The binder covered a mostly helical face of a phosphotransferase enzyme family protein from Paraburkholderia, where aromatic, leucine and methionine side chains lay among polar groups and bordering loops. It was a 63-residue minibinder that presented two helices to this surface.

Target sequence: LDAGHLISKPLARIEALRHLDSALKADFTDAAAALADSILGAALTKVVCHGDCHGGNTLVSESADGHRRAWFFDFDDSGPGYLAYDLAVYLWGRLLQGNLSEPDEKVGVMWNAFLDGYRSVADIAEPDLDAIYTFVAIRQLWLLGEYAGHATYVGTQNLPNNWFRMMFQLLEKWQALSKQVTGG

Starting binder: DELFFAMLLNNKQLIRYMKEENYSEKEIKDMAKSMAQFLRGFSPDGKKLSDGEVKKVAEFLME

The two are predicted to dock like this:
């Protein structure tokens, strides 16, 4: 399942790190299970995404140009993806540049403008809208999996247990902020 | 390269989180240095960042 690979692959990479304590690994496992449960029963729209998908341009907040396209979809390789995930990648990119303590007003404005633009050409089904905030957390988990995978080759001395603990807190915070922004 | 930039911004937000959670300046500086060192090996062209580039990354994370 595409949703399972979005969640199970980064989780496995994190669980492989021997320097992480068992309580933290259990927290990641429980969070991953909750994320999977949240999307498993939903009637989610699937789409085919190419290098010019909206998610690929928004992570850097319109800063960079020529280098951004490949990494957005390299981990997906070639299969269909979820619409809600693609929309969530845009929101996640705004959150990377926004205020953490409470919803940044600019993030909400950009999100609504983005949705208005998308809706000018296509409808978004309610299950997809409801899933966006969950997919923001899934996107953050994916990135943590990339950290974990890289640390397997370069060592973990600069990626300590407490970094992952704080990143877990941040993942939960962004899921909550995304829920506030999207009204879910 | 875009993965590197995503990691950079993600770590900048982690540093902001630490500031908002009232971590000490020493803890924050140590984390930023550690993250800059980690990113050294994640160079977009397969080439490690120079010591000067690592220092600039750490400074950027702290801004």
């Amino acid at each position: 399942l595409d949703a399972g690979h979005l969640i199970s692959k980064p989780l496995a990479r994190i669980e492989a790190l021997r320097h992480l304590d068992s309580a933290l690994k259990a927290d990641f496992t429980d969070a991953a299970a909750a994320l999977a449960d949240s999307i498993l029963g939903a009637a989610l729209t699937k789409v085919v995404c190419h290098g010019d998908c909206h998610g690929g341009n928004t992570l850097v907040s319109e800063s960079a140009d020529g280098h951004r396209r490949a990494w957005f979809f390299d981990f997906d390789d070639s299969g269909p993806g979820y619409l809600a995930y693609d929309l969530a990648v845009y929101l996640w990119g705004r959150l990377l540049q926004g205020n953490l303590s409470e919803p940044d007003e600019k993030v909400g404005v950009m999100w609504n403008a983005f949705l208005d633009g998308y809706r000018s050409v296509a409808d978004i089904a309610e299950p997809d809208l409801d899933a966006i905030y969950t997919f923001v957390a899934i996107r953050q988990l994916w990135l943590l999996g990339e950290y974990a995978g890289h640390a397997t080759y370069v060592g973990t001395q600069n990626l300590p247990n407490n970094w992952f603990r704080m990143m877990f807190q941040l993942l939960e915070k962004w899921q909550a902020l995304s829920k506030q922004v999207t009204g879910g | 390269d875009e993965l590197f930039f995503a990691m950079l911004l993600n770590n900048k937000q982690l540093i902001r989180y630490m500031k908002e959670e009232n971590y000490s300046e020493k803890e924050i500086k140590d984390m930023a240095k550690s993250m800059a060192q980690f990113l050294r090996g994640f160079s977009p062209d397969g080439k490690k960042l120079s010591d000067g580039e690592v220092k600039k990354v750490a400074e950027f994370l702290m801004e």

All structures and binding effects here were computed, not measured.

Binder helix 1 ran from target W92 and L96 across L143 and Y147 to W163 and M166, while helix 2 lay against target H150, L159 and W163. A script chose the substitutions, and each round was compared with the working design, the best one up to that point.

## Round 1: positions 14, 38 and 42

Predicted binding deteriorated sharply after L to F at position 14, F to L at position 38 and F to M at position 42. Binder F14 kept the leucine's partners, target W163, M166 and M167, and M42 still met target H150. The smaller L38 retained target Y147 and H150 but lost A151 and L159. Binder N11 also lost its hydrogen bond to target W163. Removing two aromatic rings may have loosened helix 2, though no single substitution could be blamed.

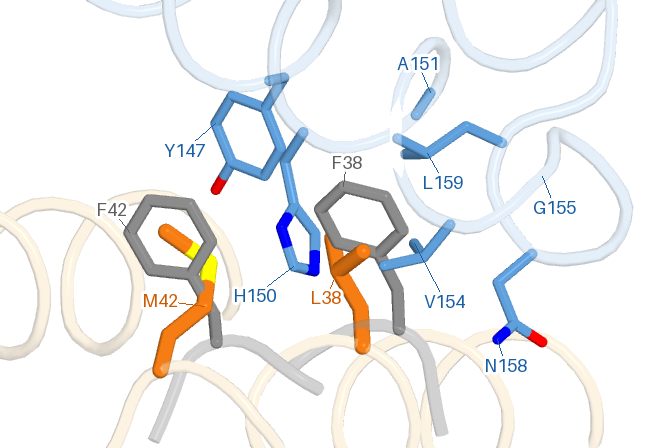
F to L at position 38 and F to M at position 42 near target Y147, H150 and L159, with old side chains gray, new ones orange and target residues blue. Only one of the repeated predictions is pictured each time, with dashes for its possible hydrogen bonds; the discussion ignores those that don't recur across predictions.

## Round 2: positions 11, 18 and 35

The binder received N to V at position 11, M to Q at position 18 and M to W at position 35. The computed outcome was a steep decline, with no reliable placement on the target. Previously, binder N11 had hydrogen-bonded to target Y147 and W163, M18 had touched target M166, and M35 had rested against target W163. Valine's side chain cannot make those bonds, and tryptophan may have been too bulky, but neither explanation could be checked.

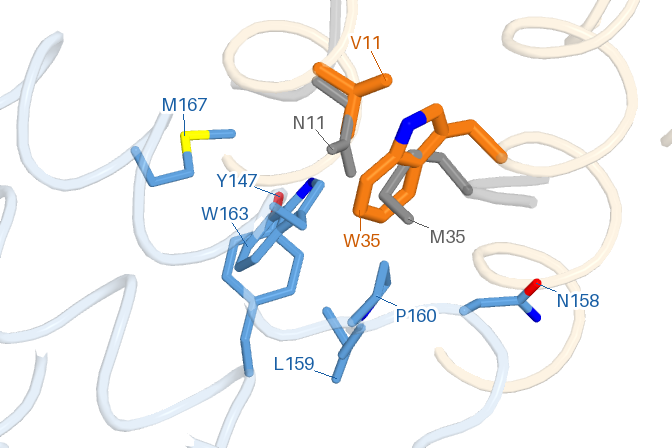
M to W at position 35 and N to V at position 11, with target Y147, L159 and W163.

## Round 3: position 10

With N to D at position 10, the binder was predicted to be about equivalent, and the substitution was not kept. Aspartate preserved the hydrogen bond to target Q140 and the contacts with L143 and M167, and added a bond to target Y147. The cost of partly burying a charge may have offset that gain.

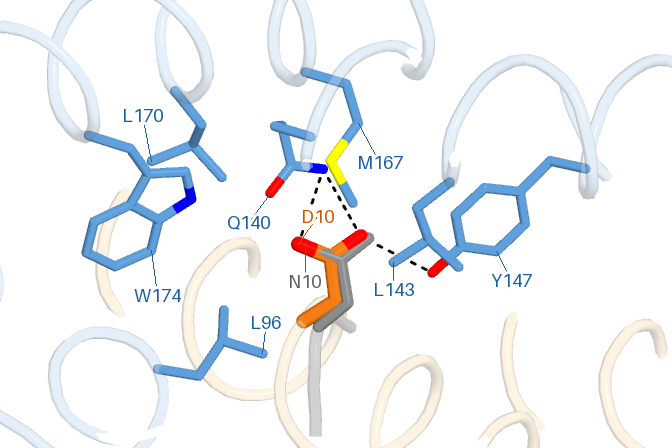
N to D at position 10, with target Q140, L143, Y147 and M167.

## Round 4: position 9

Modelled binding remained comparable after L to Q at position 9, so leucine stayed. Both side chains lay against target L96. Glutamine's methylene groups could plausibly supply this modest contact while its amide stayed near water.

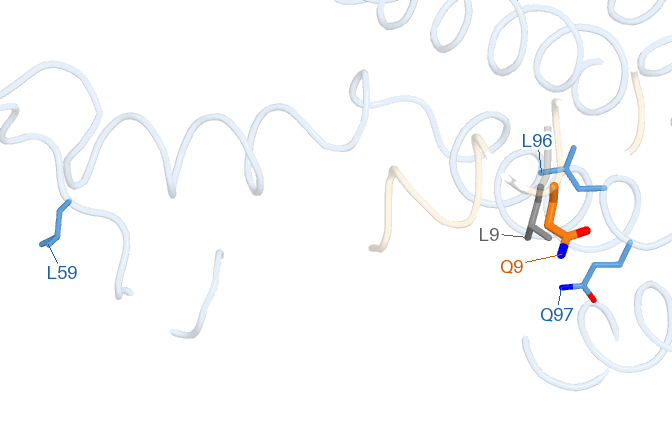
L to Q at position 9, beside target L96 and Q97.

## Round 5: position 42

One substitution was made, F to E at position 42, and the predicted result was a large decline. Glutamate still touched target H150 and even hydrogen-bonded to it, while binder M7 lost contact with target L143. The new bond apparently could not replace a broad, nonpolar ring against the histidine.

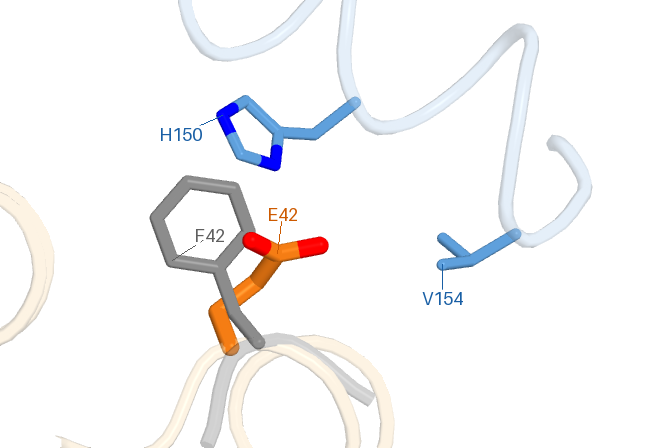
F to E at position 42, with target H150 and V154.

## Round 6: position 9

With L to D at position 9, the model gave an inferior binder, and it was set aside. Aspartate still touched target L96, so the contacts alone did not explain the drop. Since glutamine had been tolerated, polarity itself was an unlikely cause. A short, charged side chain beside a leucine, or aspartate's poor helix propensity, fitted better.

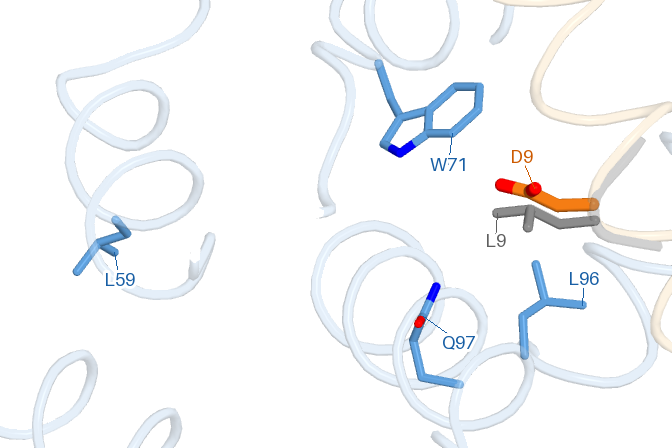
L to D at position 9, with target W71, L96 and Q97.

## Round 7: position 41

Computed binding stayed about level after G to R at position 41, and glycine was retained. It had only grazed target H150, whereas arginine lay against target V154 and hydrogen-bonded to its backbone. Binder E20 also gained contact with target S101. Contacts at the rim may have been worth little once a flexible side chain had to give up water and freedom to make them.

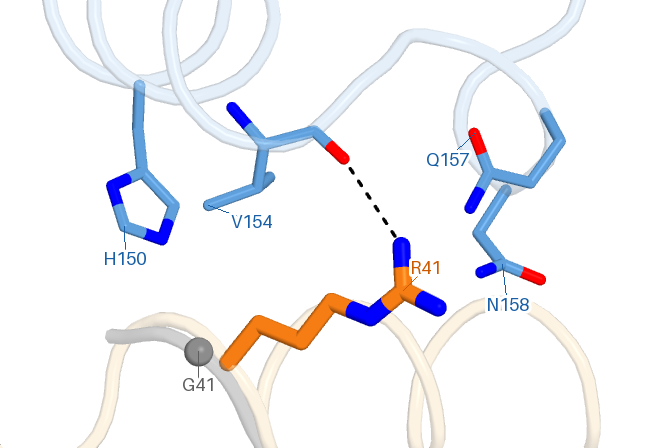
G to R at position 41, near target H150, V154 and N158.

## Round 8: positions 11, 14 and 38

This round combined N to E at position 11, L to I at position 14 and F to L at position 38. Predicted binding declined, and the starting binder remained the working design. Binder E11 kept the hydrogen bond to target Y147 but not to W163, and I14 lost target M166. Binder L38 exchanged target H150 and A151 for V154 and N158. Each substitution gave up an original contact, so any of them might have contributed.

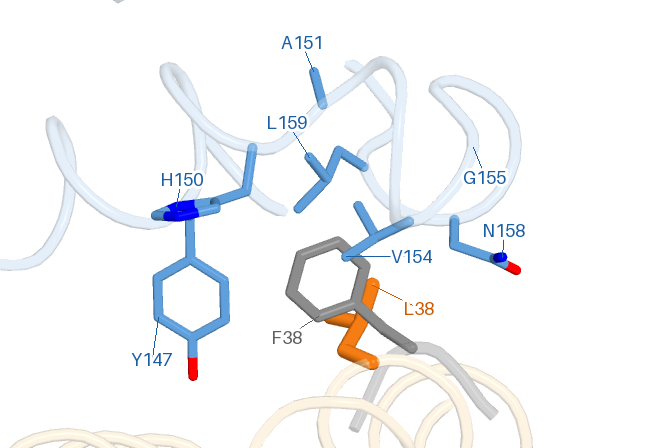
F to L at position 38, with target Y147, H150, A151, V154 and L159.

## Round 9: position 35

With M to V at position 35, the binder was predicted to be superior and became the working design. Methionine had rested against target W163, while valine only brushed W163 and N158, so direct contact did not account for the gain. A smaller side chain may have let its neighbors settle better. In this design, binder N10 also hydrogen-bonded to target Y147, Y17 to target Q169, and R16 to the backbone of target G98.

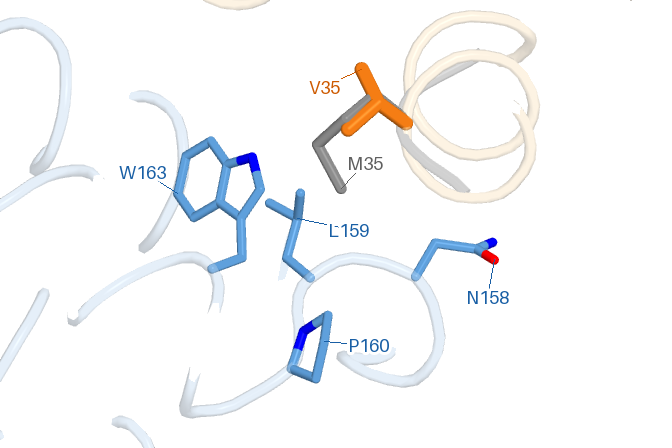
M to V at position 35, with target N158, L159, P160 and W163.

## Round 10: positions 11, 16 and 20

Modelled binding deteriorated greatly after N to Y at position 11, R to A at position 16 and E to F at position 20, and no dependable bound arrangement emerged. All the replaced side chains had made hydrogen bonds: binder N11 to target Y147 and W163, R16 to the target G98 backbone, and E20 to target S101. Losing those bonds, or crowding position 11 with a ring, could have been responsible.

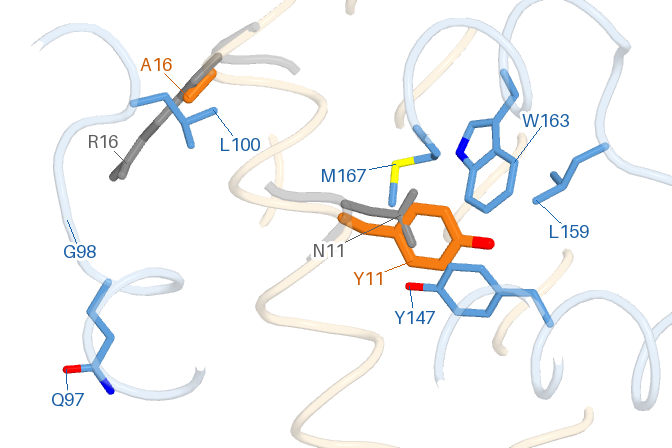
N to Y at position 11 and R to A at position 16, with target G98, Y147 and W163.

## Round 11: positions 2, 37 and 38

The substitutions were E to S at position 2, Q to H at position 37 and F to I at position 38. The computed outcome was a decline, and none was kept. Position 2 had no persistent target contact either way, and H37 lost glutamine's faint touch on target N158. Binder I38 held only target L159, giving up Y147, H150 and A151, although binder F42 now reached Y147. The missing ring at 38 was the likeliest cause, but it was not tested alone.

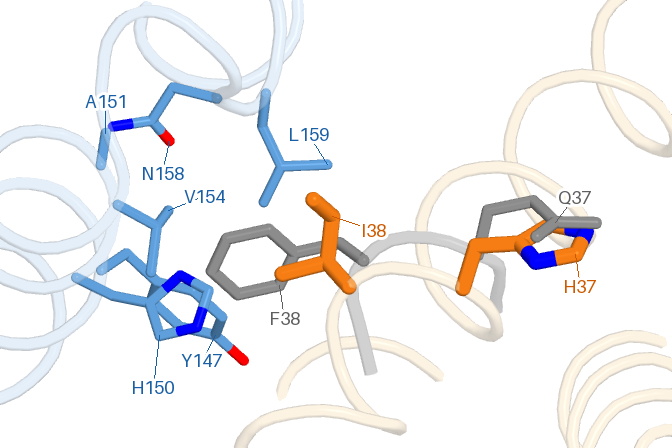
F to I at position 38 and Q to H at position 37, with target Y147, H150, N158 and L159.

## Round 12: positions 3, 6 and 11

With L to I at position 3, A to I at position 6 and N to F at position 11, the prediction was a far inferior binder that sat differently on the target. Binder position 3 moved from target W142 to F73, and I6 pressed against target W92 and L143, where alanine had only skimmed L96 and L143. Binder F11 touched target Y147 and W163 without hydrogen-bonding to either, and binder M7 lost its backbone bond to Y147. Added bulk may have pushed helix 1 out of place.

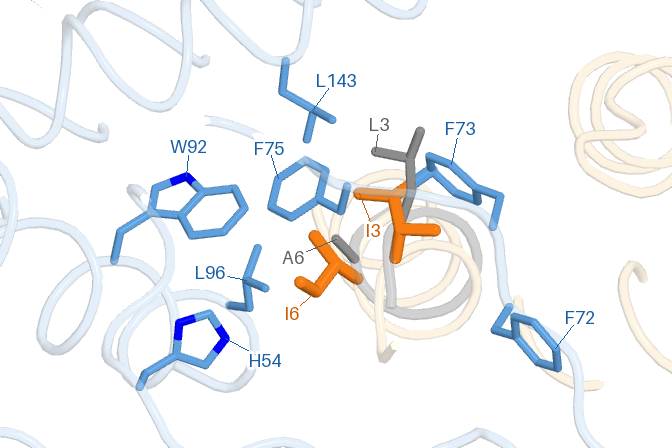
L to I at position 3 and A to I at position 6 near target F73, W92 and L143, with the old binder laid onto the new pose.

## Round 13: positions 13, 14 and 37

Predicted binding fell steeply after Q to V at position 13, L to N at position 14 and Q to L at position 37. Binder Q13 had hydrogen-bonded to the backbone of target L95, L96 and G98, but valine kept only a contact with L100. Binder N14 lost target W163 and M166, placing a polar amide against M167 and L170, while L37 merely grazed target T156 and Q157. Positions 13 and 14 both seemed chemically mismatched, though their effects could not be separated.

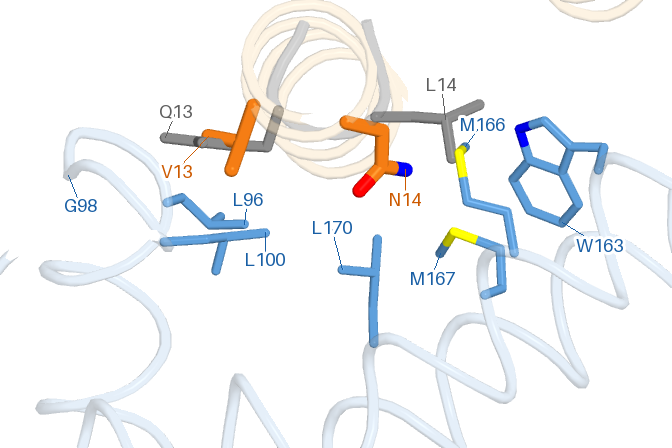
Q to V at position 13 and L to N at position 14, with target L96, G98, W163 and M167.

## Round 14: position 17

A single substitution was made, Y to W at position 17, and modelled binding declined, so it was not adopted. Tryptophan kept target M166 and Q169 and reached L170, but lost tyrosine's hydrogen bond to Q169. The bonds from binder N10 to target Y147 and from binder R16 to target G98 also disappeared. In this setting, the larger ring apparently did not repay those losses.

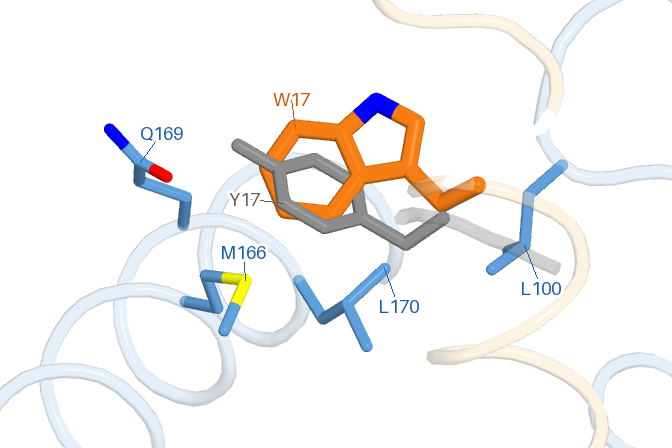
Y to W at position 17, with target M166, Q169 and L170.

## Round 15: position 5

With F to N at position 5, the binder was expected to perform about as well, and phenylalanine stayed. Neither side chain made lasting contact with the target, which probably explained why so large a chemical change mattered so little.

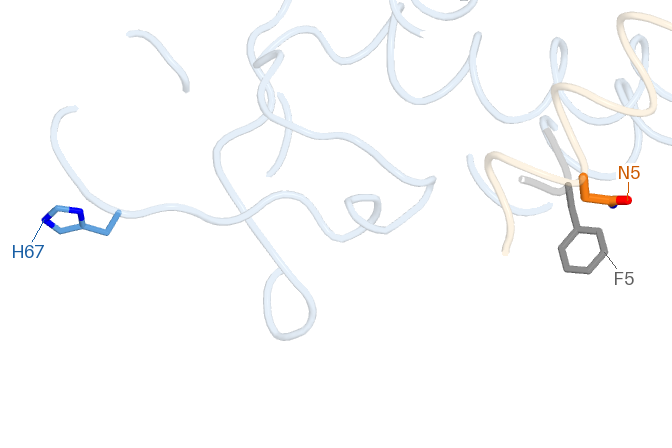
F to N at position 5, with target H67.

## Round 16: position 10

Computed binding deteriorated after N to M at position 10, and the substitution was dropped. Methionine kept target L143 and M167 and spread against L144, Y147 and W163, but gave up the hydrogen bonds to Q140 and Y147. Together with the tolerated aspartate, this suggested that the site preferred a small polar partner to extra hydrophobic contact.

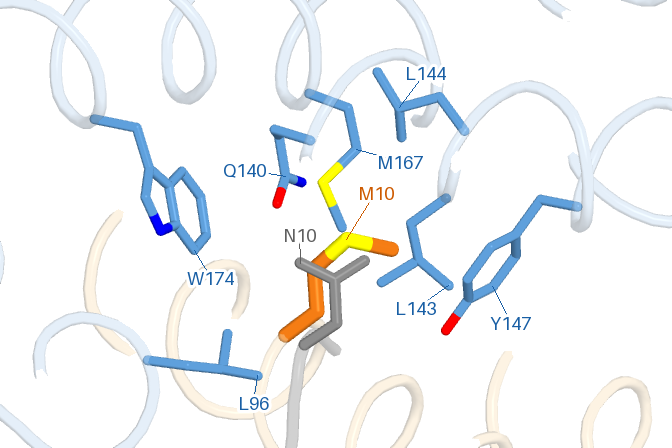
N to M at position 10, with target Q140, L143, L144, Y147 and M167.

## Round 17: positions 2, 11 and 17

The binder received E to R at position 2, N to D at position 11 and Y to W at position 17. The predicted outcome was an improvement, and all three were carried forward. Binder R2 reached target W71, where glutamate had made no stable contact. Binder D11 preserved the hydrogen bonds to target Y147 and W163 and fitted against Y147. Binder W17 again lost the bond to target Q169, but covered M166, Q169, L170 and now K173.

Arginine suits an aromatic neighbor, and a carboxylate readily accepts bonds from tyrosine and tryptophan. Because W17 alone had been unfavorable, the gain presumably depended on R2, D11 or the combination.

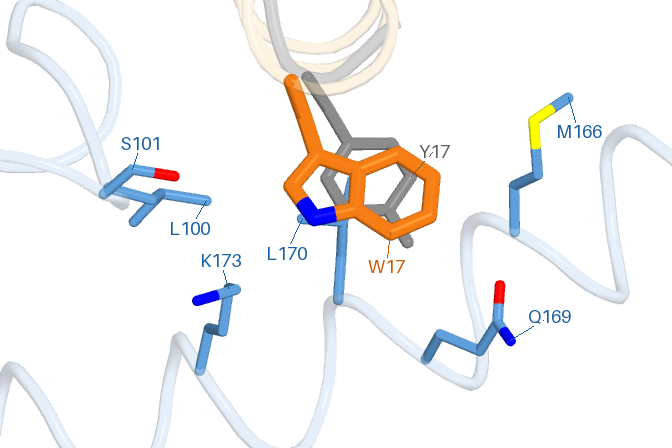
Y to W at position 17, with target M166, Q169, L170 and K173.

## What the predictions favored

The best design overall came from round 17 and differed from the start by R2, D11, W17 and V35. It was predicted to bind better than the starting binder, with a confidently modelled interface.

Final binder: DRLFFAMLLNDKQLIRWMKEENYSEKEIKDMAKSVAQFLRGFSPDGKKLSDGEVKKVAEFLME

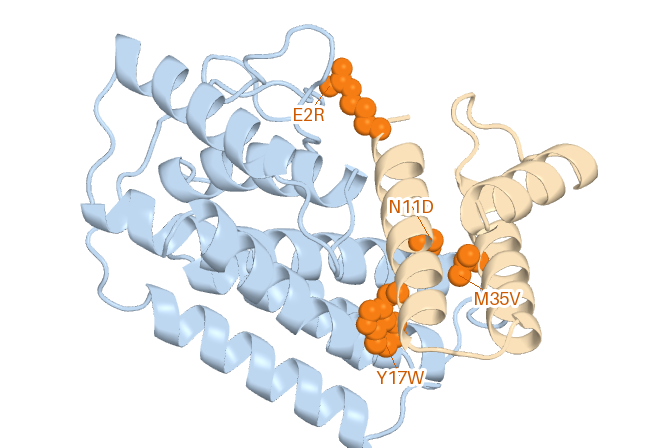
The whole final complex, with the target pale blue, the binder pale orange and side chains that differ from the start as orange spheres.

On helix 1, the predictions favored short polar side chains within a hydrophobic surround: N or D at binder position 10 for target Q140 and Y147, and D or N at 11 for target Y147 and W163. Binder Q13 bonded to the target backbone around L95 to G98, and L14 covered target W163, M166 and M167. Positions 11, 13 and 14 were only changed in combinations, so their individual preferences were less certain. Tryptophan at 17 was favored only alongside R2 and D11.

On helix 2, the models favored phenylalanine at 38 and 42, around target Y147 and H150, and valine over methionine at 35. Positions 5 and 41 tolerated the changes tried, as did 9 with glutamine.

The substitutions to avoid, by these predictions, were aspartate at 9, methionine at 10 and glutamate at 42. Combinations that put valine or an aromatic ring at 11, or removed the ring at 38, also fared poorly. Additional contacts alone did not reliably improve predicted binding, especially when they replaced existing hydrogen bonds.